Student: What is the target, and where is the site?

Tutor: It is a LytTR family DNA-binding domain-containing protein from Thermoanaerobacterium thermosaccharolyticum. The site centres on a helical stretch, with neighbouring strands and loops. The structures and outcomes here are all predictions, with no measured affinities behind them.

Student: The target sequence is: MKDCLIKRKFNDSSNIIEVRCGDDIKLINANDIYFIEANRKKTFFYTTYEDFLSNTSRSDVYKLLNKKIFFKTSRSYIVNLYKVYSIKSVNRTSLEISFRNKNKKAYLSKKLYYEFRNRLKDILNQPVEMKAN

Our first template, an 80-residue minibinder, is: EEEEMDEDEEEDLEEVARHFDRLSRDLLRAYARGEPLSPENRETLEAMAEFFRERRRRSPEAAALLAAAEYVLELYRARE

Predicted starting complex, target first:
């Protein structure tokens, strides 16, 4: 599994993230990210095309992401709200988030549910095909 | 292993505190309008209270937030 570095190419009109994996350079649309799983210094990206590991911290990754699209659902997860398919309670403290065409799951801490739900409601009330910036 | 709060735990507390502040304000308004506490909001508020409770001995802020969360829960219980 390759360690990759993420460099911001995300600007006012672009959702493009530059990913550098050794000598390889890829341009990834942030909208293709389903979610990011994090621990202290590393992040794992689950995307439409491939999954990869980065030596970029959760905090630094989150700074690069559009907060209208991405939500920190726990210490370990950042989730693309537009990719959420379903949510179910799995214990007293957590909800499991499922994605339509992605077999991996993310998790939402119940203490964050109110804000998460409000964000999903805002998305449902917006015009179709809202541009992600 | 250690029971001290590290920087990540302190950051999590600040984030949950901000969410609690928003939820509690909305709930107090809803309470004033006579609206019931929804099951979903009750679960969220209880999850916040438990989060604060686990940290109350290590953080005076968490102890204060726990008291505030319990106050809101009791406000609804007394009316029910």
């Amino acid at each position: 599994m390759k360690d990759c570095l993420i460099k911001r190419k995300f600007n006012d009109s672009s959702n493009i993230i530059e990913v550098r994996c050794g000598d390889d350079i890829k341009l990834i649309n942030a909208n293709d990210i389903y979610f990011i799983e994090a621990n202290r210094k590393k992040t794992f990206f689950y995307t439409t095309y491939e999954d990869f590991l980065s030596n970029t911290s959760r905090s630094d990754v989150y700074k690069l992401l559009n907060k209208k699209i991405f939500f920190k659902t726990s210490r370990s997860y950042i989730v693309n709200l537009y990719k959420v398919y379903s949510i179910k309670s799995v214990n007293r403290t957590s909800l499991e988030i499922s994605f339509r065409n992605k077999n991996k799951k993310a998790y939402l801490s119940k203490k964050l549910y109110y804000e998460f739900r409000n964000r999903l409601k805002d998305i449902l009330n917006q015009p179709v095909e809202m541009k992600a910036n | 292993e250690e029971e001290e709060m590290d920087e990540d735990e302190e950051e999590d507390l600040e984030e949950v505190a901000r969410h609690f502040d928003r939820l509690s304000r909305d709930l107090l308004r809803a309470y004033a309008r006579g609206e019931p506490l929804s099951p979903e909001n009750r679960e969220t508020l209880e999850a916040m209270a438990e989060f604060f409770r686990e940290r109350r001995r290590r953080s005076p802020e968490a102890a204060a937030l726990l008291a505030a969360a319990e106050y809101v829960l009791e406000l609804y219980r007394a009316r029910e």

Binder D12 forms a salt bridge with target R75, and binder T44 rests against target K111. Would ordering D12→W/T44→L give me a better binder?

Tutor: No, a worse one is predicted, with no reliable placement on the target. Losing the charge pair or adding bulk could be responsible.

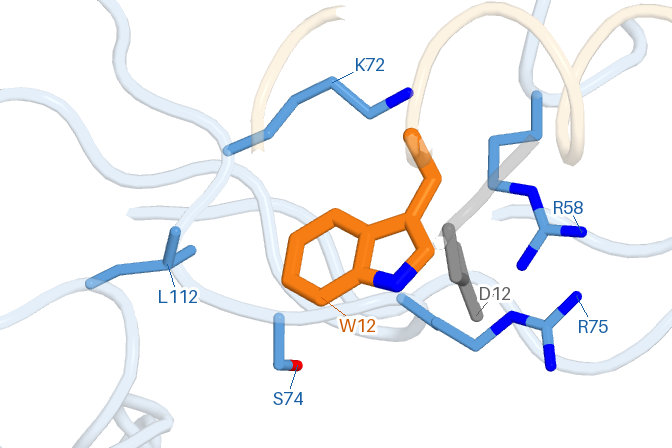
D12→W near target K72, R75 and L112, with the old side chain gray, the new one orange and target residues blue. Only one of the repeated predictions is pictured each time, with dashes for its possible hydrogen bonds; a bond that most other predictions lack is treated as absent in the text.

Student: Binder D26 hydrogen-bonds to target Y114 and lies against it. With D12→A/D26→N, is binding tightened or loosened?

Tutor: Loosened, by the look of the model, which finds no convincing pose. Both replacements remove a negative charge, probably unhelpful at a site rich in lysine and arginine.

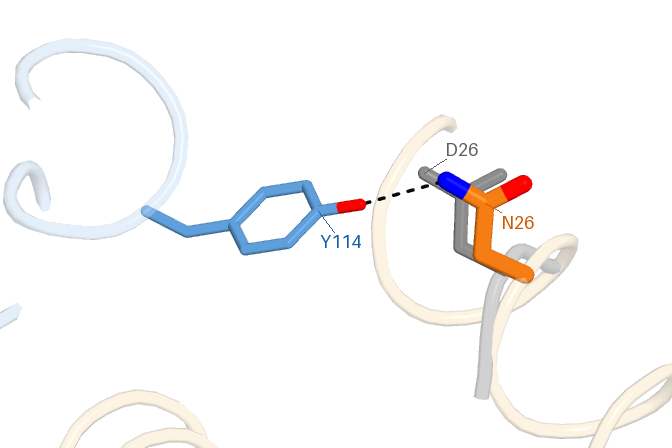
D26→N beside target Y114.

Student: Does T44→V alone, beside target K111, strengthen the hold?

Tutor: Yes, it is predicted to. Valine keeps that contact and adds target Y113, while binder E40 reaches target M130. Swapping a hydroxyl for a methyl preserves the branched shape and probably suits these nonpolar surfaces. V44 joins the template.

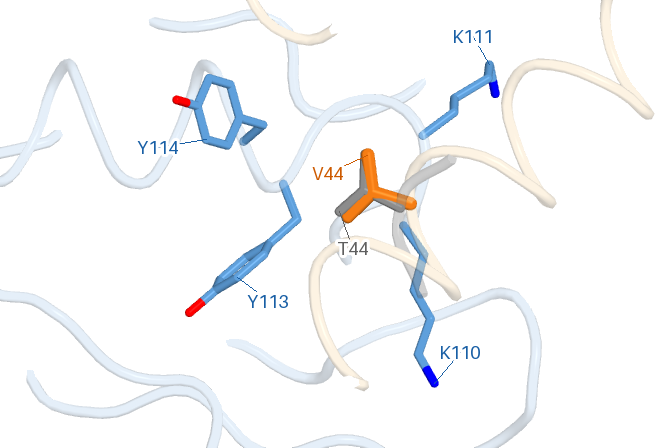
T44→V among target K110, K111, Y113 and Y114.

Student: Binder E43 forms a salt bridge with target K110. What is the expected effect of E43→D?

Tutor: Essentially none is expected. The shorter acid makes the same bridge, so either length seems to serve. The template keeps E43.

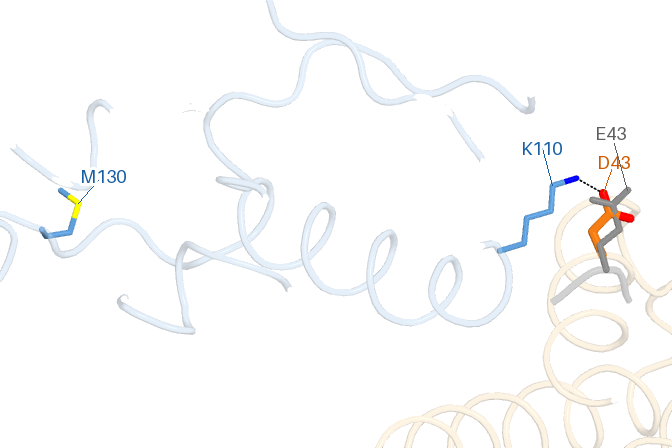
E43→D with target K110 and M130.

Student: Binder R22 pairs with target E115. Would R22→F/E43→S raise or lower binding relative to the template?

Tutor: Lower it, the prediction says. F22 lies against target E115, and S43 hydrogen-bonds to target K110. Binder H19 and E40 gain hydrogen bonds, but these apparently cannot offset two lost salt bridges and some lost packing.

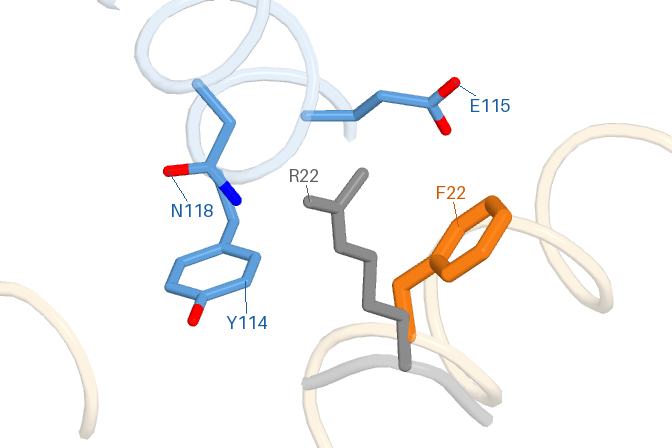
R22→F near target Y114, E115 and N118.

Student: Binder E10 has no lasting target contact, and binder E15 bridges to target K72. Does E10→R/E15→T leave binding unchanged?

Tutor: No, predicted binding goes up greatly, and both enter the template. R10 still makes no regular contact, and T15 only grazes target L112. The contacts don't explain the gain, and neither replacement can be credited alone.

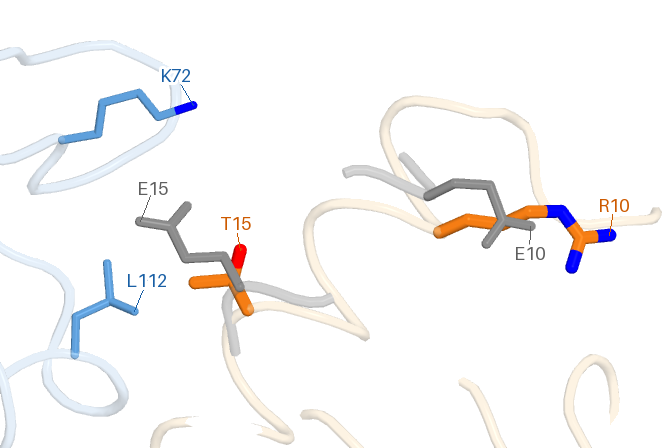
E15→T and E10→R, with target K72 and L112.

Student: Binder L23 and D26 both lie against target Y114, D26 with a hydrogen bond. Would ordering L23→F/D26→E get me a better binder?

Tutor: No, a far worse one in the model. Both still touch that tyrosine, but the hydrogen bond disappears, as do binder R22's contact with target N118 and binder N41's with target Y114. Larger side chains may disturb a close fit.

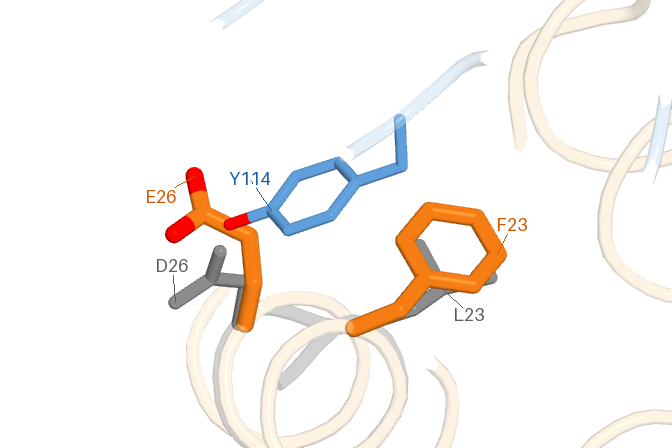
D26→E and L23→F beside target Y114.

Student: Binder E43 pairs with target K110, and binder V44 sits against target Y113. Does E43→V/V44→E tighten or loosen binding?

Tutor: It is predicted to loosen it sharply, leaving no dependable pose. The swap probably spoils both matches, removing the lysine's partner and putting charge on a nonpolar patch.

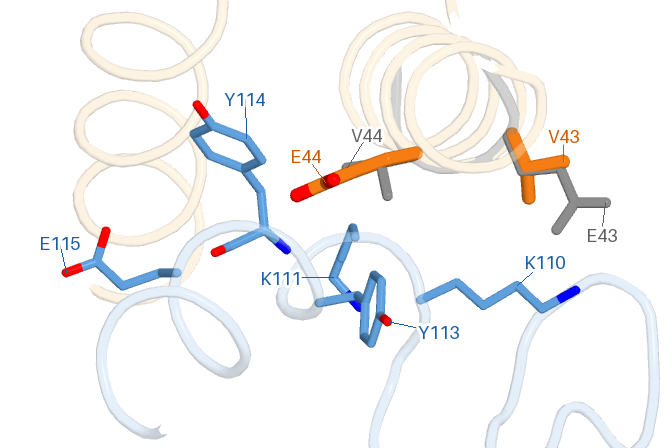
V44→E and E43→V laid onto the template's pose, near target K110, K111 and Y113.

Student: Binder E9 brushes target R75, the partner of binder D12. Does E9→Y/D12→Y strengthen the hold?

Tutor: No, computed binding gets much weaker, and the binder cannot be placed reliably. As with tryptophan and alanine, position 12 loses its acid, a plausible cause, though each loss comes with another replacement.

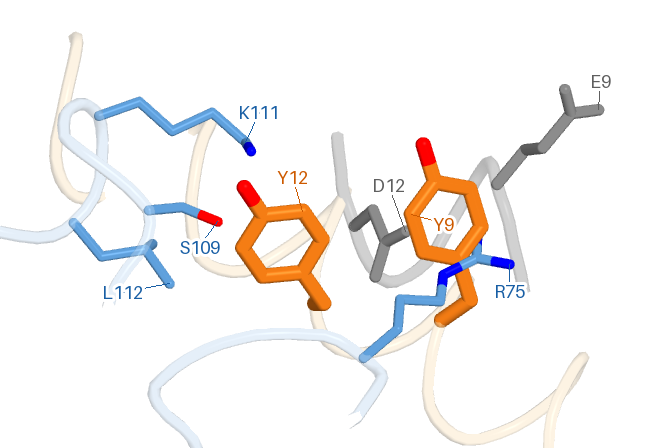
E9→Y and D12→Y laid onto the template's pose, near target R75, K111 and L112.

Student: Binder N41 touches target Y114, and binder E43 holds target K110. What should I expect from N41→V/E43→Y?

Tutor: It is expected to diminish binding greatly, with no trustworthy pose. Tyrosine cannot keep the salt bridge, though V41 may share the blame.

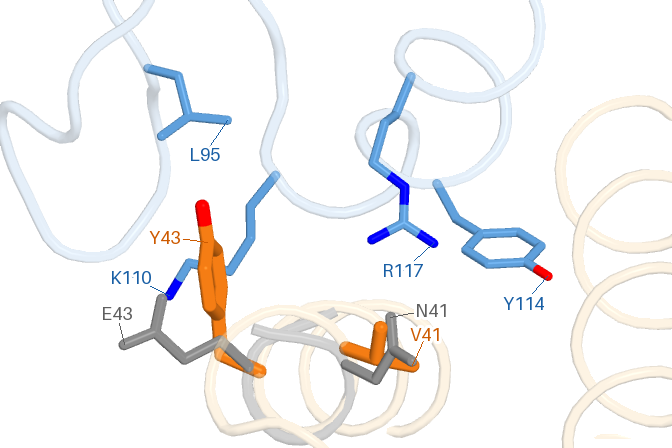
N41→V and E43→Y near target K110, Y114 and R117.

Student: Binder D8 skims target R75, and binder A47 nestles against target K110 and K111. Would D8→E/A47→Y raise or lower binding?

Tutor: Lower it a great deal, most likely, and the model settles on no clear pose. D8→E is conservative, so I suspect a ring cannot fit where alanine sits.

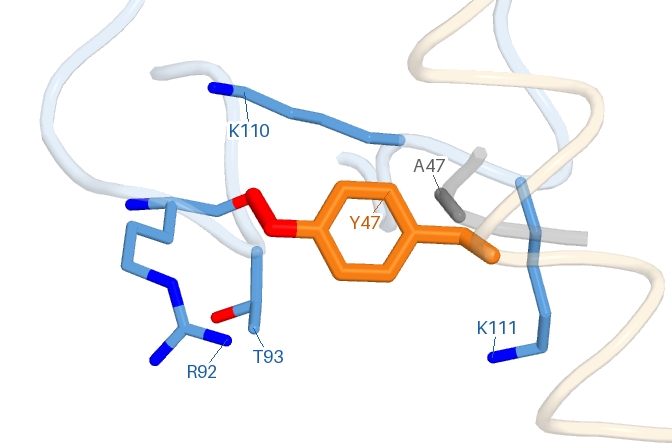
A47→Y near target R92, T93, K110 and K111.

Student: Binder D12 pairs with target R75, and binder H19 lies against target L112 and E115. Does D12→E/H19→G leave binding unchanged?

Tutor: No, predicted binding goes up, and the pose shifts. E12 bridges both target R75 and K111, while G19 only skims target Y114 and E115. Binder T15 settles against target L112 and E115, and binder R18 pairs with target E115, though binder N41 leaves target Y114. Longer reach and reduced bulk may both help. The template takes both replacements.

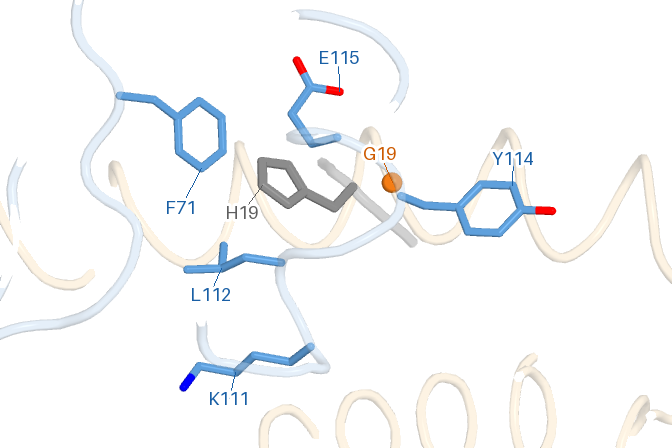
H19→G near target K111, L112, Y114 and E115.

Student: Binder V72, in the third helix, has no regular target contact. Would ordering V72→I give me a better binder?

Tutor: No, an equivalent one is predicted. Isoleucine is also clear of the target, so V72 stays.

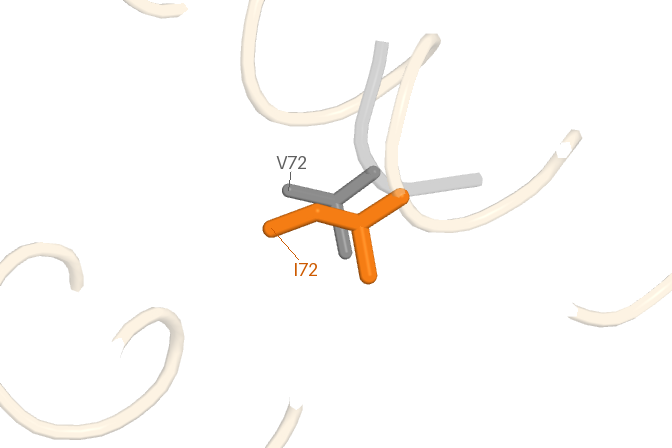
V72→I, with no target residue close enough to draw.

Student: Binder E14 and A67 are also off the interface. With E14→A/A67→G, is binding tightened or loosened?

Tutor: Seemingly neither, in the model. Both remain out of contact, and binder D26 loses a salt bridge with target R117 at no evident cost. The template stands.

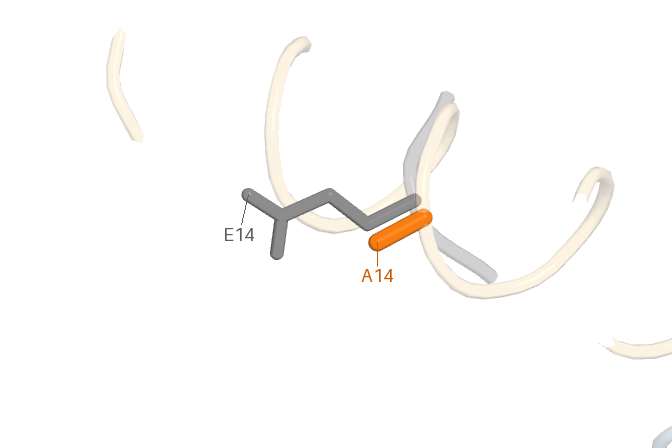
E14→A, with no target residue nearby.

Student: Does A67→G alone, away from the target, strengthen the hold?

Tutor: No, predicted binding stays roughly where it is. Glycine makes no contact either and can destabilize helices, so A67 remains.

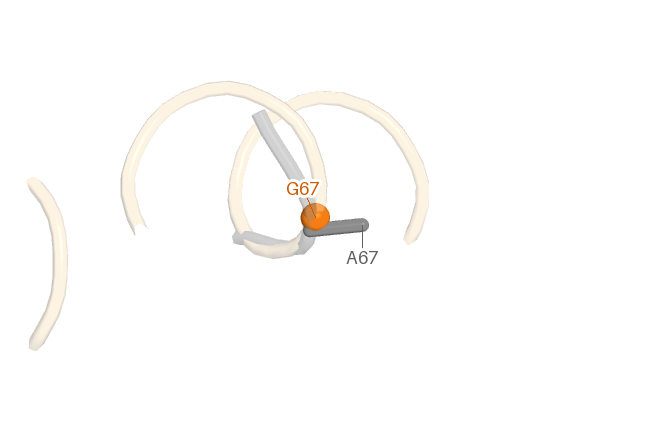
A67→G, with no target residue in view.

Student: Binder E74, like E14, has no lasting target contact. What is the expected effect of E14→A/E74→G?

Tutor: No real effect is expected, and neither is kept. The new residues stay off the interface, and these acids, lacking partners, seem dispensable for binding.

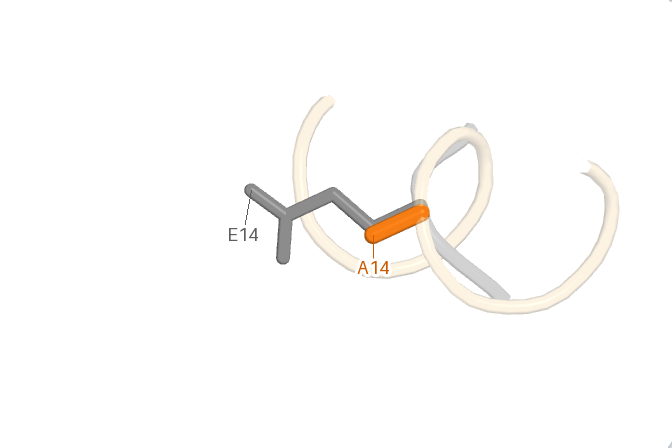
E14→A, without any neighbouring target residue.

Student: Binder R29 has no steady partner on the target. Would R29→A raise or lower binding?

Tutor: Neither, going by the prediction, so R29 stays. Alanine makes no contact, and binder D26 again loses its bridge to target R117, suggesting that bridge matters little.

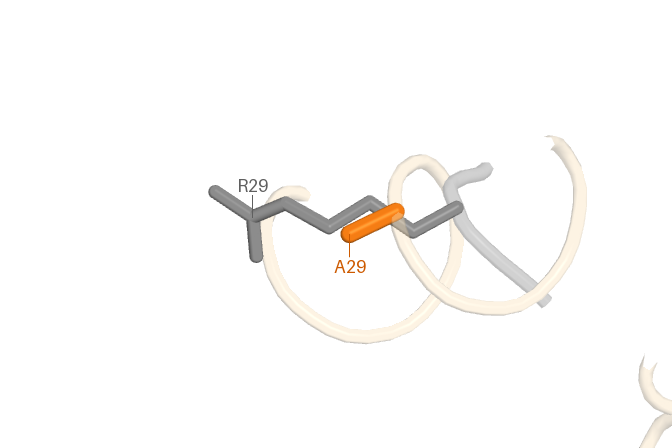
R29→A, with no target residue close by.

Student: Binder M5, in a loop, and P39, in the second helix, make no regular target contact. Does M5→L/P39→R leave binding unchanged?

Tutor: Yes, about unchanged in the model, and neither is adopted. Both stay out of contact. Binder E12 loses its bridge to target K111 but keeps target R75, perhaps the more important partner.

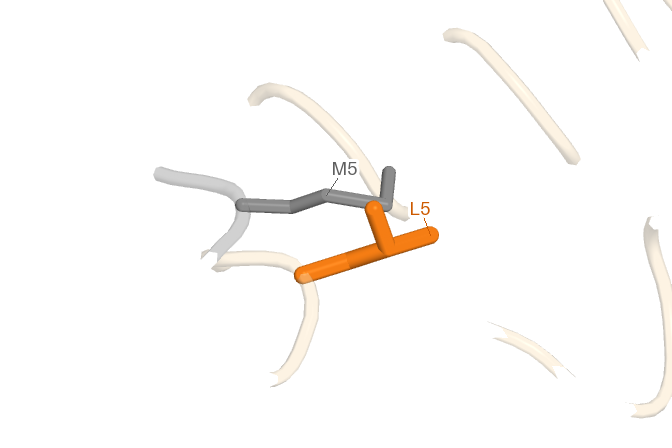
M5→L, with no target residue near enough to show.

Student: Which design is best overall, and what does this target want?

Tutor: The best carries E10→R/D12→E/E15→T/H19→G/T44→V. It has a confidently modelled interface and is predicted to bind far better than the start.

Its sequence is: EEEEMDEDEREELETVARGFDRLSRDLLRAYARGEPLSPENREVLEAMAEFFRERRRRSPEAAALLAAAEYVLELYRARE

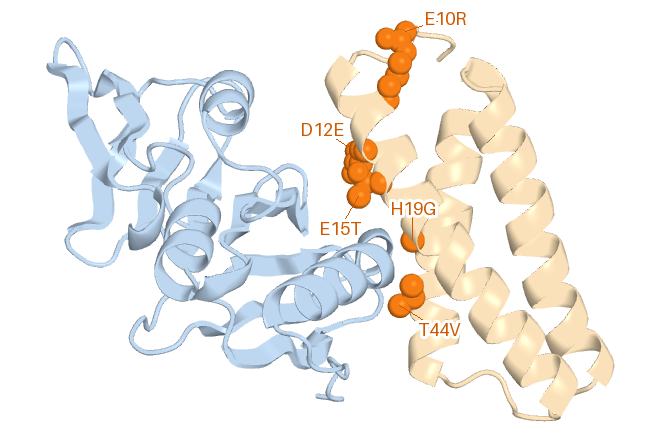
The final complex, with the target pale blue, the binder pale orange and side chains differing from the start as orange spheres.

Tutor: The predictions favor acids at binder positions 12 and 43, facing target R75 and K110, and arginines at 18 and 22, meeting target E115 and N118. They favor compact nonpolar residues at binder 44 and 47, with valine against target Y113 and alanine against target K110 and K111. Binder V16, M48 and F51 also surround target K111, though none is varied. Binder L23 and D26 suit target Y114, and small residues at 15 and 19 appear to fit near target L112 and E115.

Most of this comes from paired replacements, so individual roles are inferred. The predictions argue against removing the acids at binder 12 and 43, putting charge at 44, enlarging 23 and 26 together, or adding aromatic bulk at 47.